# Mutating a nanobody against holo-[acyl-carrier-protein] synthase

The starting design was a 118-residue nanobody (VHH) modelled against holo-[acyl-carrier-protein] synthase from the Parcubacteria group. Every structure and outcome here came from computation, not from an assay. Numbering is sequential along each chain, rather than by an antibody scheme.

Target sequence: MIGIDIADIKRFKKIKQEDFSLWEKVFTDSEWEYCFNKPNPSQHLAGIFASKEAVMKAVGSDIMKRYDLIEVTHDGNGKPNVVLKTKEIHKLEISISHDGGLAIAVAIKIK

Starting design: QVQLQESGGGLVQAGGSLRLSCAASAADISYMTVGWYRQAPGKERAAAAAADLDGNTKAADSVKGRFTISRDNAKNTVYLQMNSLKPEDTAVYYCAAVDLRNRPTYYWGQGTQVTVSS

The predicted pose of the binder on its target:
Amino acid sequence: MIGIDIADIKRFKKIKQEDFSLWEKVFTDSEWEYCFNKPNPSQHLAGIFASKEAVMKAVGSDIMKRYDLIEVTHDGNGKPNVVLKTKEIHKLEISISHDGGLAIAVAIKIK
Amino acid sequence: QVQLQESGGGLVQAGGSLRLSCAASAADISYMTVGWYRQAPGKERAAAAAADLDGNTKAADSVKGRFTISRDNAKNTVYLQMNSLKPEDTAVYYCAAVDLRNRPTYYWGQGTQVTVSS
Repeated sequence: MIGIDIADIKRFKKIKQEDFSLWEKVFTDSEWEYCFNKPNPSQHLAGIFASKEAVMKAVGSDIMKRYDLIEVTHDGNGKPNVVLKTKEIHKLEISISHDGGLAIAVAIKIK
Repeated sequence: QVQLQESGGGLVQAGGSLRLSCAASAADISYMTVGWYRQAPGKERAAAAAADLDGNTKAADSVKGRFTISRDNAKNTVYLQMNSLKPEDTAVYYCAAVDLRNRPTYYWGQGTQVTVSS
């Protein structure tokens, strides 16, 4: 299964770091910290959001609208990875790109 | 489109109380995280209180024990009960929400002025 999503970075420009209590159902505290340690937090928030949407499309109804079951992490080289908190184990690869005010993410279910 | 309208602000003496209301229209706040924020003259916006979908609430340290956020889903309204008010609580107070039902969306009210005199 394949999922793709595009998110407009402008949707995330008004979000400030102190807003976490409003957004903690969408972003984990680790994701939040990662984004706000970057020069352009809105770009990274949009990328993580698009990644979660792409993952939902790749996995399907089990996790639809369940942002709390999806965590996007980054390794030492900045490569994004996904951790699912589902009962069934899903292996996915994700990729994120941004250009022209948009964030784009793809998720591929491997097994 | 969701609209948030604050009311209940005004002038109050130190030690007094106010209750702010935030009426939501074209929306259902039972699917939203909600919060109150404030901005004093010359300062950055700061969090005052927030509530999630499960009834958990948080308050900033500066107002803990004095301010209580609540909601009435039947009236589609969020409240901020403000007790033991101090001059430093003087600010424009904003209601904010994230609608989680569909693609998460951030909404922000117009603000209501609270002035606490000594």

The nanobody sat against a largely helical patch, with T33, Y37, V98 and Y106 gathered around target L22. In CDR2, D52 and D54 formed salt bridges with target K25, and K58 with target E24. In CDR3, R103 paired with target D5 and E53, while P104 rested on target V26, F49 and Y67.

Each round mutated the parent sequence, meaning the best design up to that point.

## Round 1: L100Y/Y106T

L100Y/Y106T sharply reduced predicted affinity relative to the parent sequence. Y106 had lain against target I15, L22 and W23 and hydrogen-bonded to D19, whereas threonine only grazed W23. Y100 added contacts with target V26 and the L22 backbone, but T33 lost its own bond to that backbone and R103 left target F49. The new contacts apparently could not offset these losses.

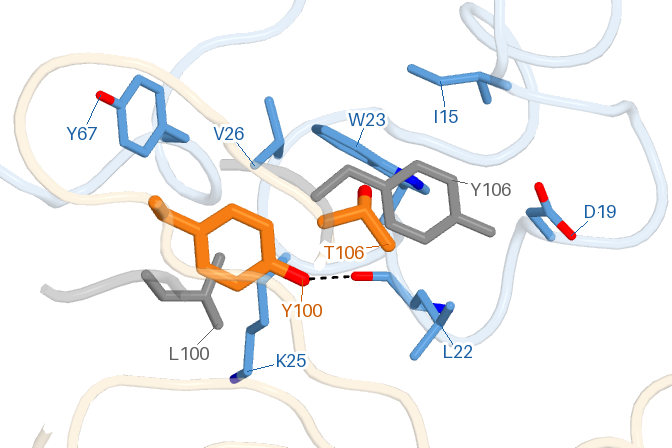
L100Y/Y106T near target I15, D19, L22, W23 and K25, with old side chains gray, new ones orange and target residues blue. Each close-up shows one of several predicted models, with close polar atoms joined by dashes; a bond that most other predictions lack is treated as absent in the text.

## Round 2: V34A/V98A/Y106H

Against the parent sequence, V34A/V98A/Y106H was predicted to make a much poorer binder. No reliable pose emerged. V34 had contributed little contact, but V98 and Y106 both covered target L22 and W23, so shrinking them together may have stripped that hydrophobic patch.

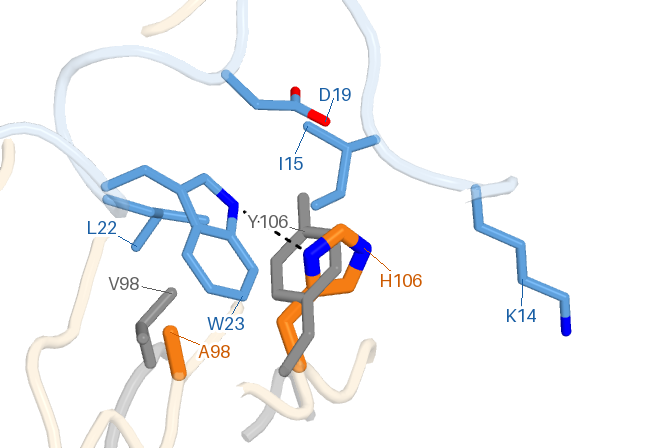
Y106H and V98A beside target I15, D19, L22 and W23.

## Round 3: D52P/L100D/R103K/Y106L

The D52P/L100D/R103K/Y106L variant was expected to bind far more weakly than the parent sequence. Its placement was uncertain. Proline removed the charge that paired with target K25, and lysine lacked the broad guanidinium group R103 had offered target D5 and E53. No single mutation could be blamed.

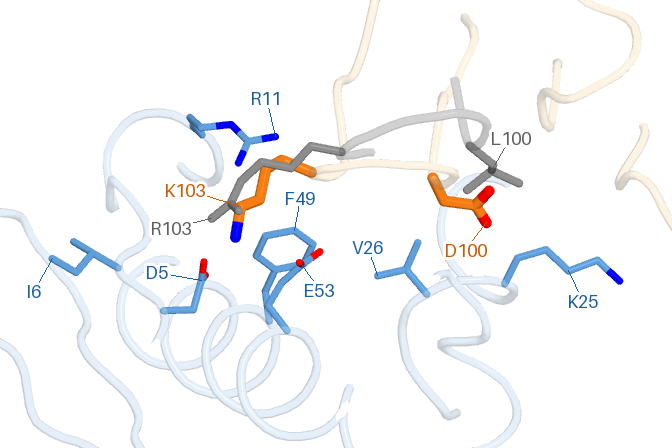
R103K and L100D, laid onto the earlier design's pose, with target D5, K25, F49 and E53.

## Round 4: G35T/D52L/N102E

Predicted affinity fell steeply with G35T/D52L/N102E. The variant found no convincing pose. G35 and N102 had only brushed the target, while D52 had held a salt bridge to target K25. Leucine offered no polar substitute, and threonine may have crowded target L22.

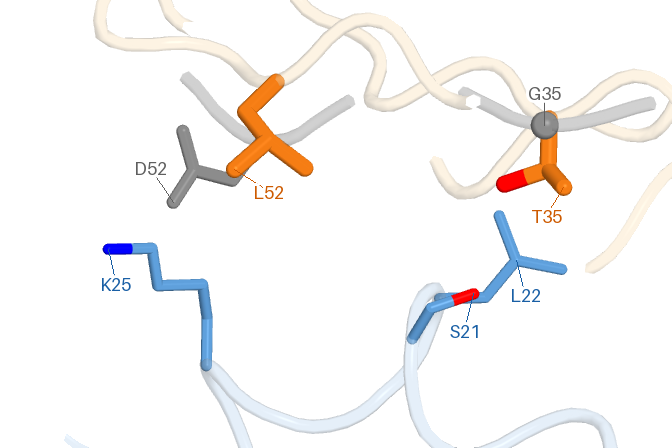
D52L and G35T near target S21, L22 and K25.

## Round 5: V34W/R101E

V34W/R101E left a poorer predicted binder than the parent sequence. Local contacts held: position 34 still skimmed target L22, and position 101 kept its backbone hydrogen bond to target K65. However, the salt bridges from D52 to target K25 and K58 to target E24 disappeared, suggesting an indirect effect on CDR2.

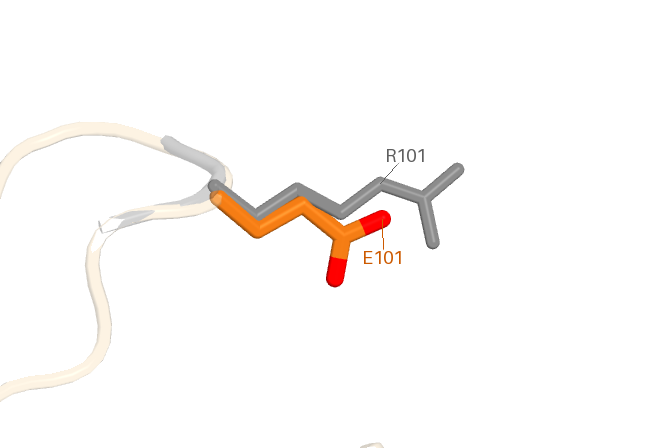
R101E, with no target residue close enough to be drawn.

## Round 6: T33V/P104Y/Y106F

The T33V/P104Y/Y106F variant bound much more weakly in the prediction. It could not be placed with confidence. T33V and Y106F removed hydroxyls from residues that had hydrogen-bonded to the target's L22 backbone and D19, respectively. Tyrosine may also have been too large for proline's niche by target V26 and F49.

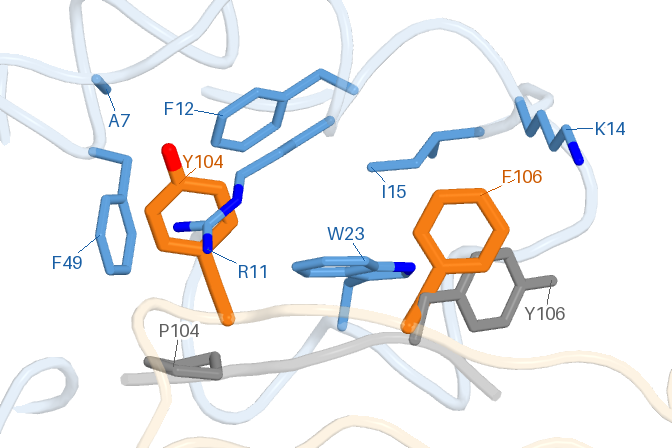
P104Y and Y106F among target R11, I15, W23 and F49.

## Round 7: D52N/D54E/T105Q/Y106L

With D52N/D54E/T105Q/Y106L, predicted affinity stayed about level, and the parent sequence was kept. N52 gave up the salt bridge to target K25, but E54 maintained its own. Q105 made only glancing contact, and L106 packed against target W23 alone. Neither the charge at 52 nor the ring at 106 therefore seemed essential.

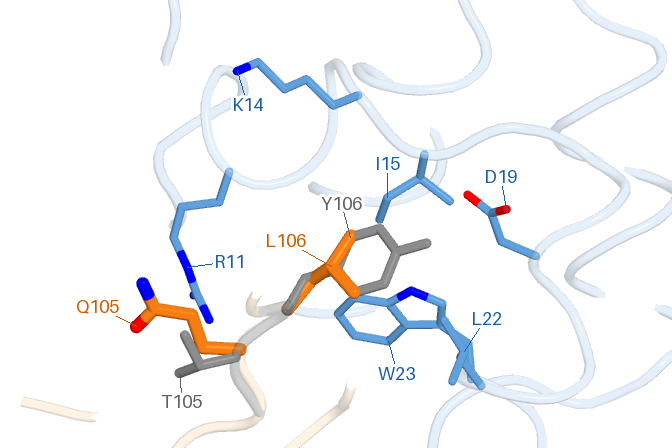
Y106L and T105Q near target R11, I15, L22 and W23.

## Round 8: N56R/R101L/Y106E

Against the parent sequence, N56R/R101L/Y106E was predicted to give a better binder. N56 had lacked a steady partner, but arginine reached target E24 to form a salt bridge. L101 retained the backbone bond to target K65 while removing a positive charge near that lysine. E106 packed against and hydrogen-bonded to target W23, despite sitting near negatively charged D19.

The new salt bridge was a plausible contributor, though it was not tested alone. All three mutations were carried forward.

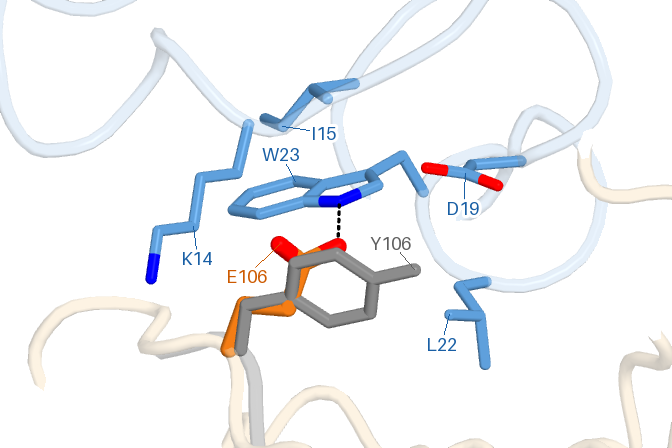
Y106E beside target I15, D19, L22 and W23.

## Round 9: R103N/P104L

The R103N/P104L variant was expected to bind far less tightly than the new parent sequence. Its pose was unresolved. Short, neutral asparagine could not reproduce arginine's salt bridges to target D5 and E53, and leucine may have overfilled the space by target W23, V26, F49 and Y67.

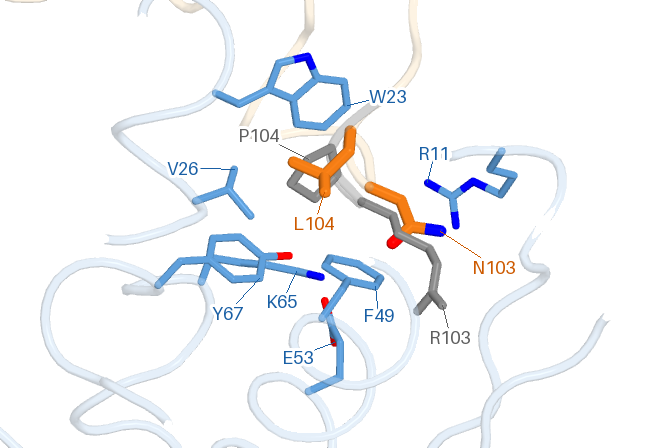
P104L and R103N with target W23, V26, F49, E53 and Y67.

## Round 10: D52N/P104A

Predicted affinity improved with D52N/P104A. N52 traded the salt bridge with target K25 for a hydrogen bond to target E24, while still lying against K25. A neutral amide plausibly suited this spot between opposite charges. A104 let go of target W23 and Y67 but kept V26, F49 and the backbone bond to R11.

Elsewhere, A50 settled against target S21 and L101 against target K65. E106 lost both its hydrogen bond to target W23 and its unfavorable closeness to D19. The two mutations entered the parent sequence together.

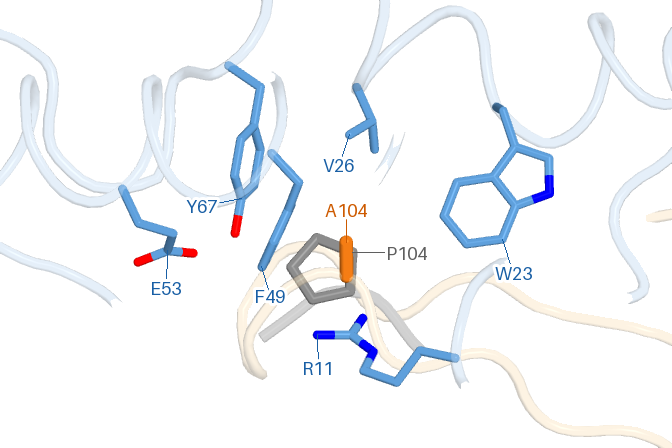
P104A among target R11, W23, V26, F49 and Y67.

## Round 11: T33V/D54I/V98I

T33V/D54I/V98I was predicted to leave a far poorer binder than the parent sequence. No dependable pose was found. D54I removed the remaining salt bridge to target K25, while the other mutations altered the packing around target L22. Added hydrophobicity apparently did not substitute for charge and fit.

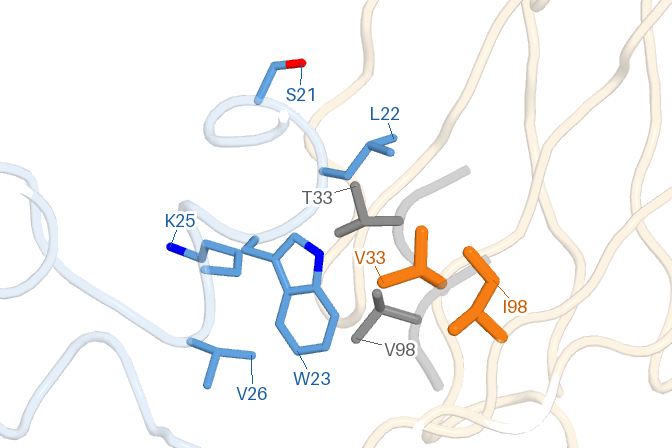
T33V and V98I near target L22, W23 and K25.

## Round 12: T33N/K58L/L101I

The T33N/K58L/L101I variant was modelled as binding more weakly than the parent sequence. N33 added hydrogen bonds to the target backbone at L22 and E24, and R56 regained a salt bridge with target E24 that had lapsed. L58, like the lysine, hardly reached target S21. I101 exchanged packing on target K65 for a backbone bond, and N52 slipped off target K25. The lost packing may have outweighed the polar gains.

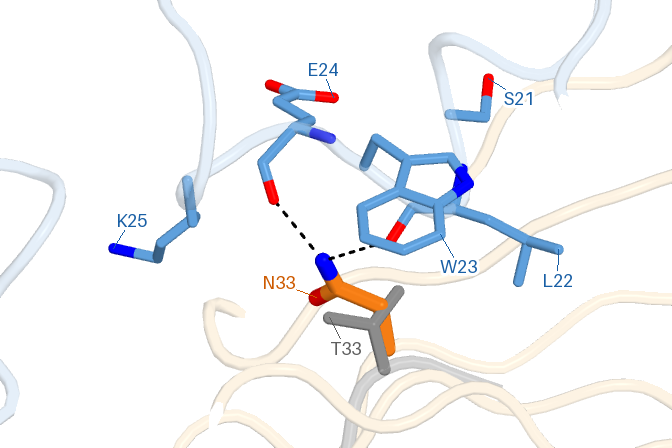
T33N beside target S21, L22, E24 and K25.

## Round 13: V34L/D54E/K58H/T105A

V34L/D54E/K58H/T105A raised predicted affinity above that of the parent sequence. H58 packed against target S21, which lysine had only grazed, and Y37 gained a hydrogen bond to target D19. E54 preserved the salt bridge with target K25, although it lay near the like-charged target D68. L34 and A105 remained marginal contacts. A closer fit around target D19 and S21 may have helped, and all four mutations were kept.

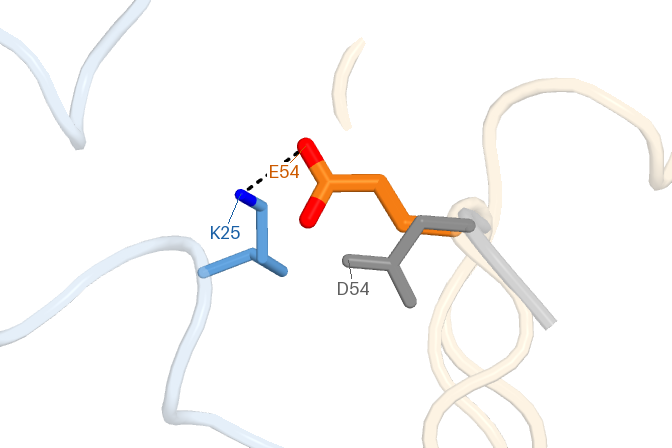
D54E beside target K25.

## Round 14: T33R/A96V

Against the parent sequence, T33R/A96V was predicted to make a much weaker binder. R33 spread across target L22, E24 and K25, forming a salt bridge with E24, and V96 packed against target L22. Meanwhile, N52 lost its hold on target E24 and K25. The long arginine may have displaced a useful neighbor, showing how new contacts can carry a cost.

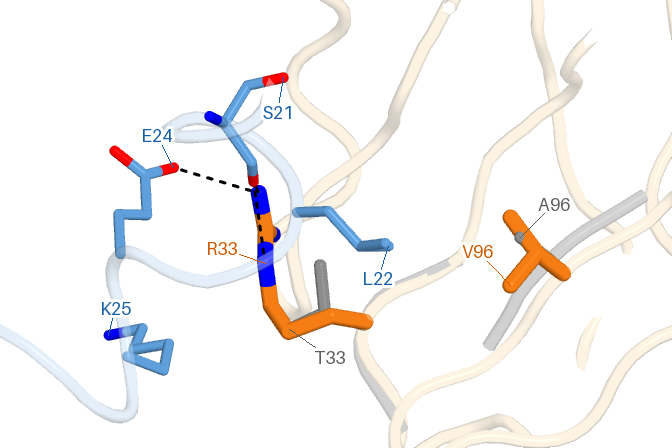
T33R and A96V with target S21, L22, E24 and K25.

## Round 15: N52G/L53V/V98A/A104S

The N52G/L53V/V98A/A104S variant was expected to bind much less tightly than the parent sequence. It yielded no trustworthy pose. Glycine removed the side chain that bonded to target E24, A98 offered less surface to target L22 and W23, and serine introduced polarity where alanine had met target V26 and F49. L53 had made little contact.

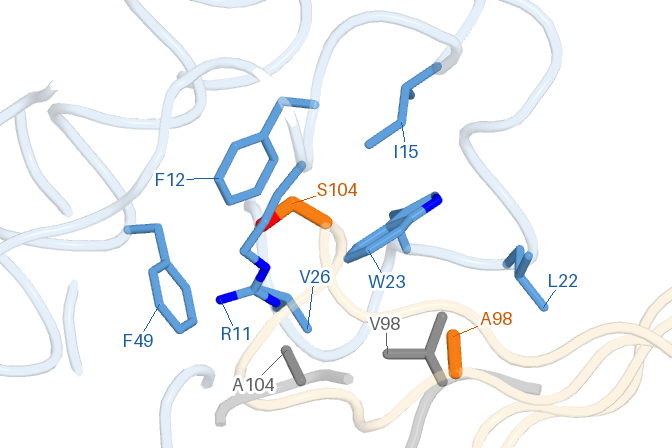
A104S and V98A, laid onto the earlier design's pose, near target L22, W23, V26 and F49.

## Round 16: L34N/L53F

Predicted affinity was essentially unchanged by L34N/L53F, so the parent sequence stood. N34, like leucine, scarcely touched target L22. F53 added packing against target K25 without evident benefit, suggesting that both positions were peripheral.

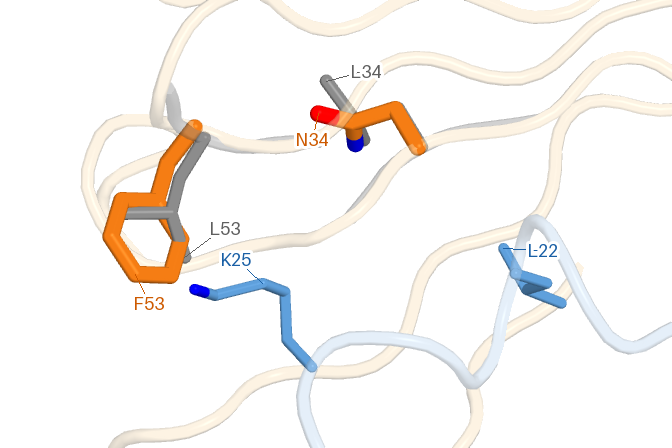
L53F and L34N near target L22 and K25.

## Round 17: T33A/R56P/L100I/A104F

T33A/R56P/L100I/A104F left a far poorer predicted binder than the parent sequence. Its position on the target was uncertain. R56P removed a salt bridge to target E24, while T33A and L100I reshaped side chains resting on target L22 and K25, respectively. Phenylalanine at 104, like tyrosine and leucine earlier, may have been too bulky.

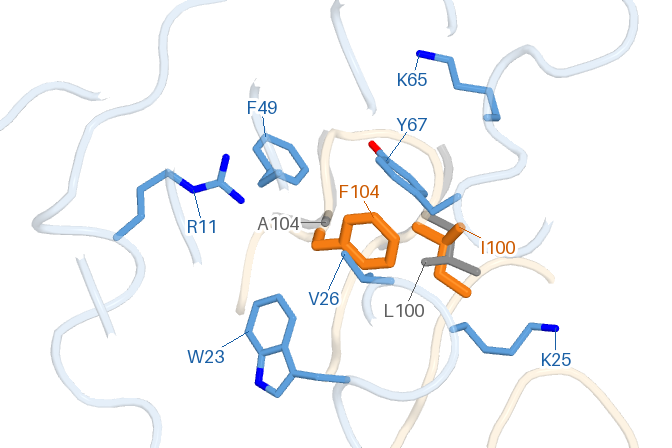
A104F and L100I, laid onto the earlier design's pose, with target K25, V26, F49 and Y67.

## Round 18: A96Q/V98L/R103F/E106I

The A96Q/V98L/R103F/E106I variant was predicted to bind far more weakly than the parent sequence. No clear pose formed. F103 could supply neither the salt bridges to target D5 and E53 nor arginine's hydrogen bond to the target I6 backbone. The other mutations simultaneously reshaped the surface facing target L22 and W23.

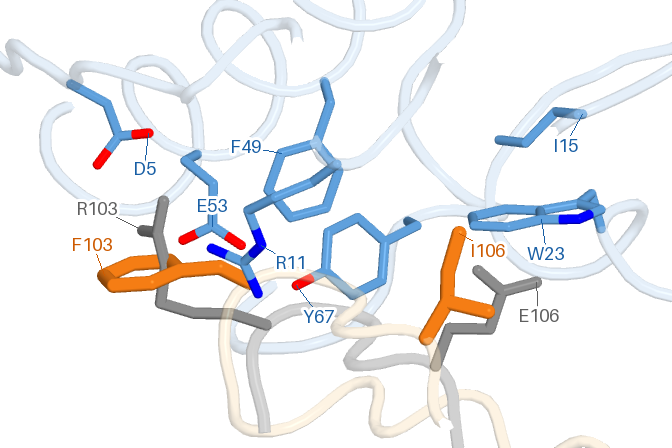
R103F and E106I near target D5, W23, F49 and E53.

## Round 19: T33Q/R56K/V98M

Predicted affinity dropped far below that of the parent sequence with T33Q/R56K/V98M. The variant could not be reliably positioned. K56 kept a positive charge for target E24, though with shorter reach. Glutamine and methionine placed longer, flexible chains against target L22, where compact ones may have fitted better.

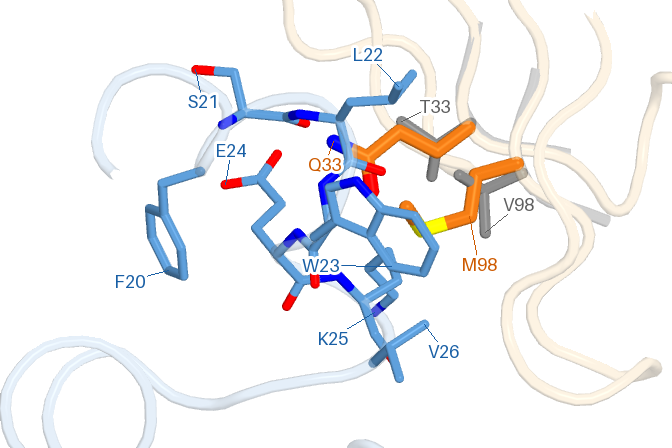
T33Q and V98M, laid onto the earlier design's pose, beside target L22, W23, E24 and K25.

## What the predictions favor

The best design came from round 13 and carried V34L/D52N/D54E/N56R/K58H/R101L/P104A/T105A/Y106E. It was predicted to bind far better than the starting design, with a confidently modelled interface.

Final design: QVQLQESGGGLVQAGGSLRLSCAASAADISYMTLGWYRQAPGKERAAAAAANLEGRTHAADSVKGRFTISRDNAKNTVYLQMNSLKPEDTAVYYCAAVDLLNRAAEYWGQGTQVTVSS

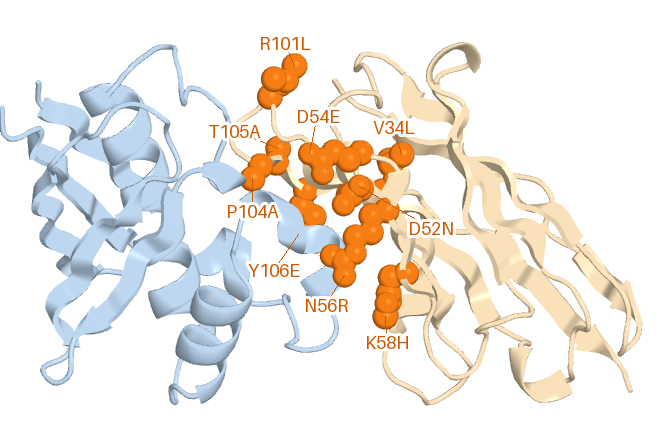
The whole final complex, with the target pale blue, the binder pale orange and side chains that differ from the start as orange spheres.

Because mutations always came in groups, preferences at individual positions remain inferences. The predictions favored compact T33 and V98 against target L22, supported by Y37, and L100 against target K25 and Y67. They also favored R103 reaching target D5 and E53, followed by alanine at 104 against target V26 and F49. Every variant that replaced T33, V98, L100 or R103 fared worse.

In CDR2, the favored arrangement matched the target's neighboring opposite charges: an acid at 54 for target K25, arginine at 56 for target E24, and neutral N52 touching both. H58 against target S21 and L101 against target K65 completed the fit. Position 106 could meet target W23 without an aromatic ring.

The predictions argued against bulk at 104, long side chains at 33, resizing V98, and removing the charge at 54 or 103. Extra contacts did not reliably help when they came at the expense of existing ones.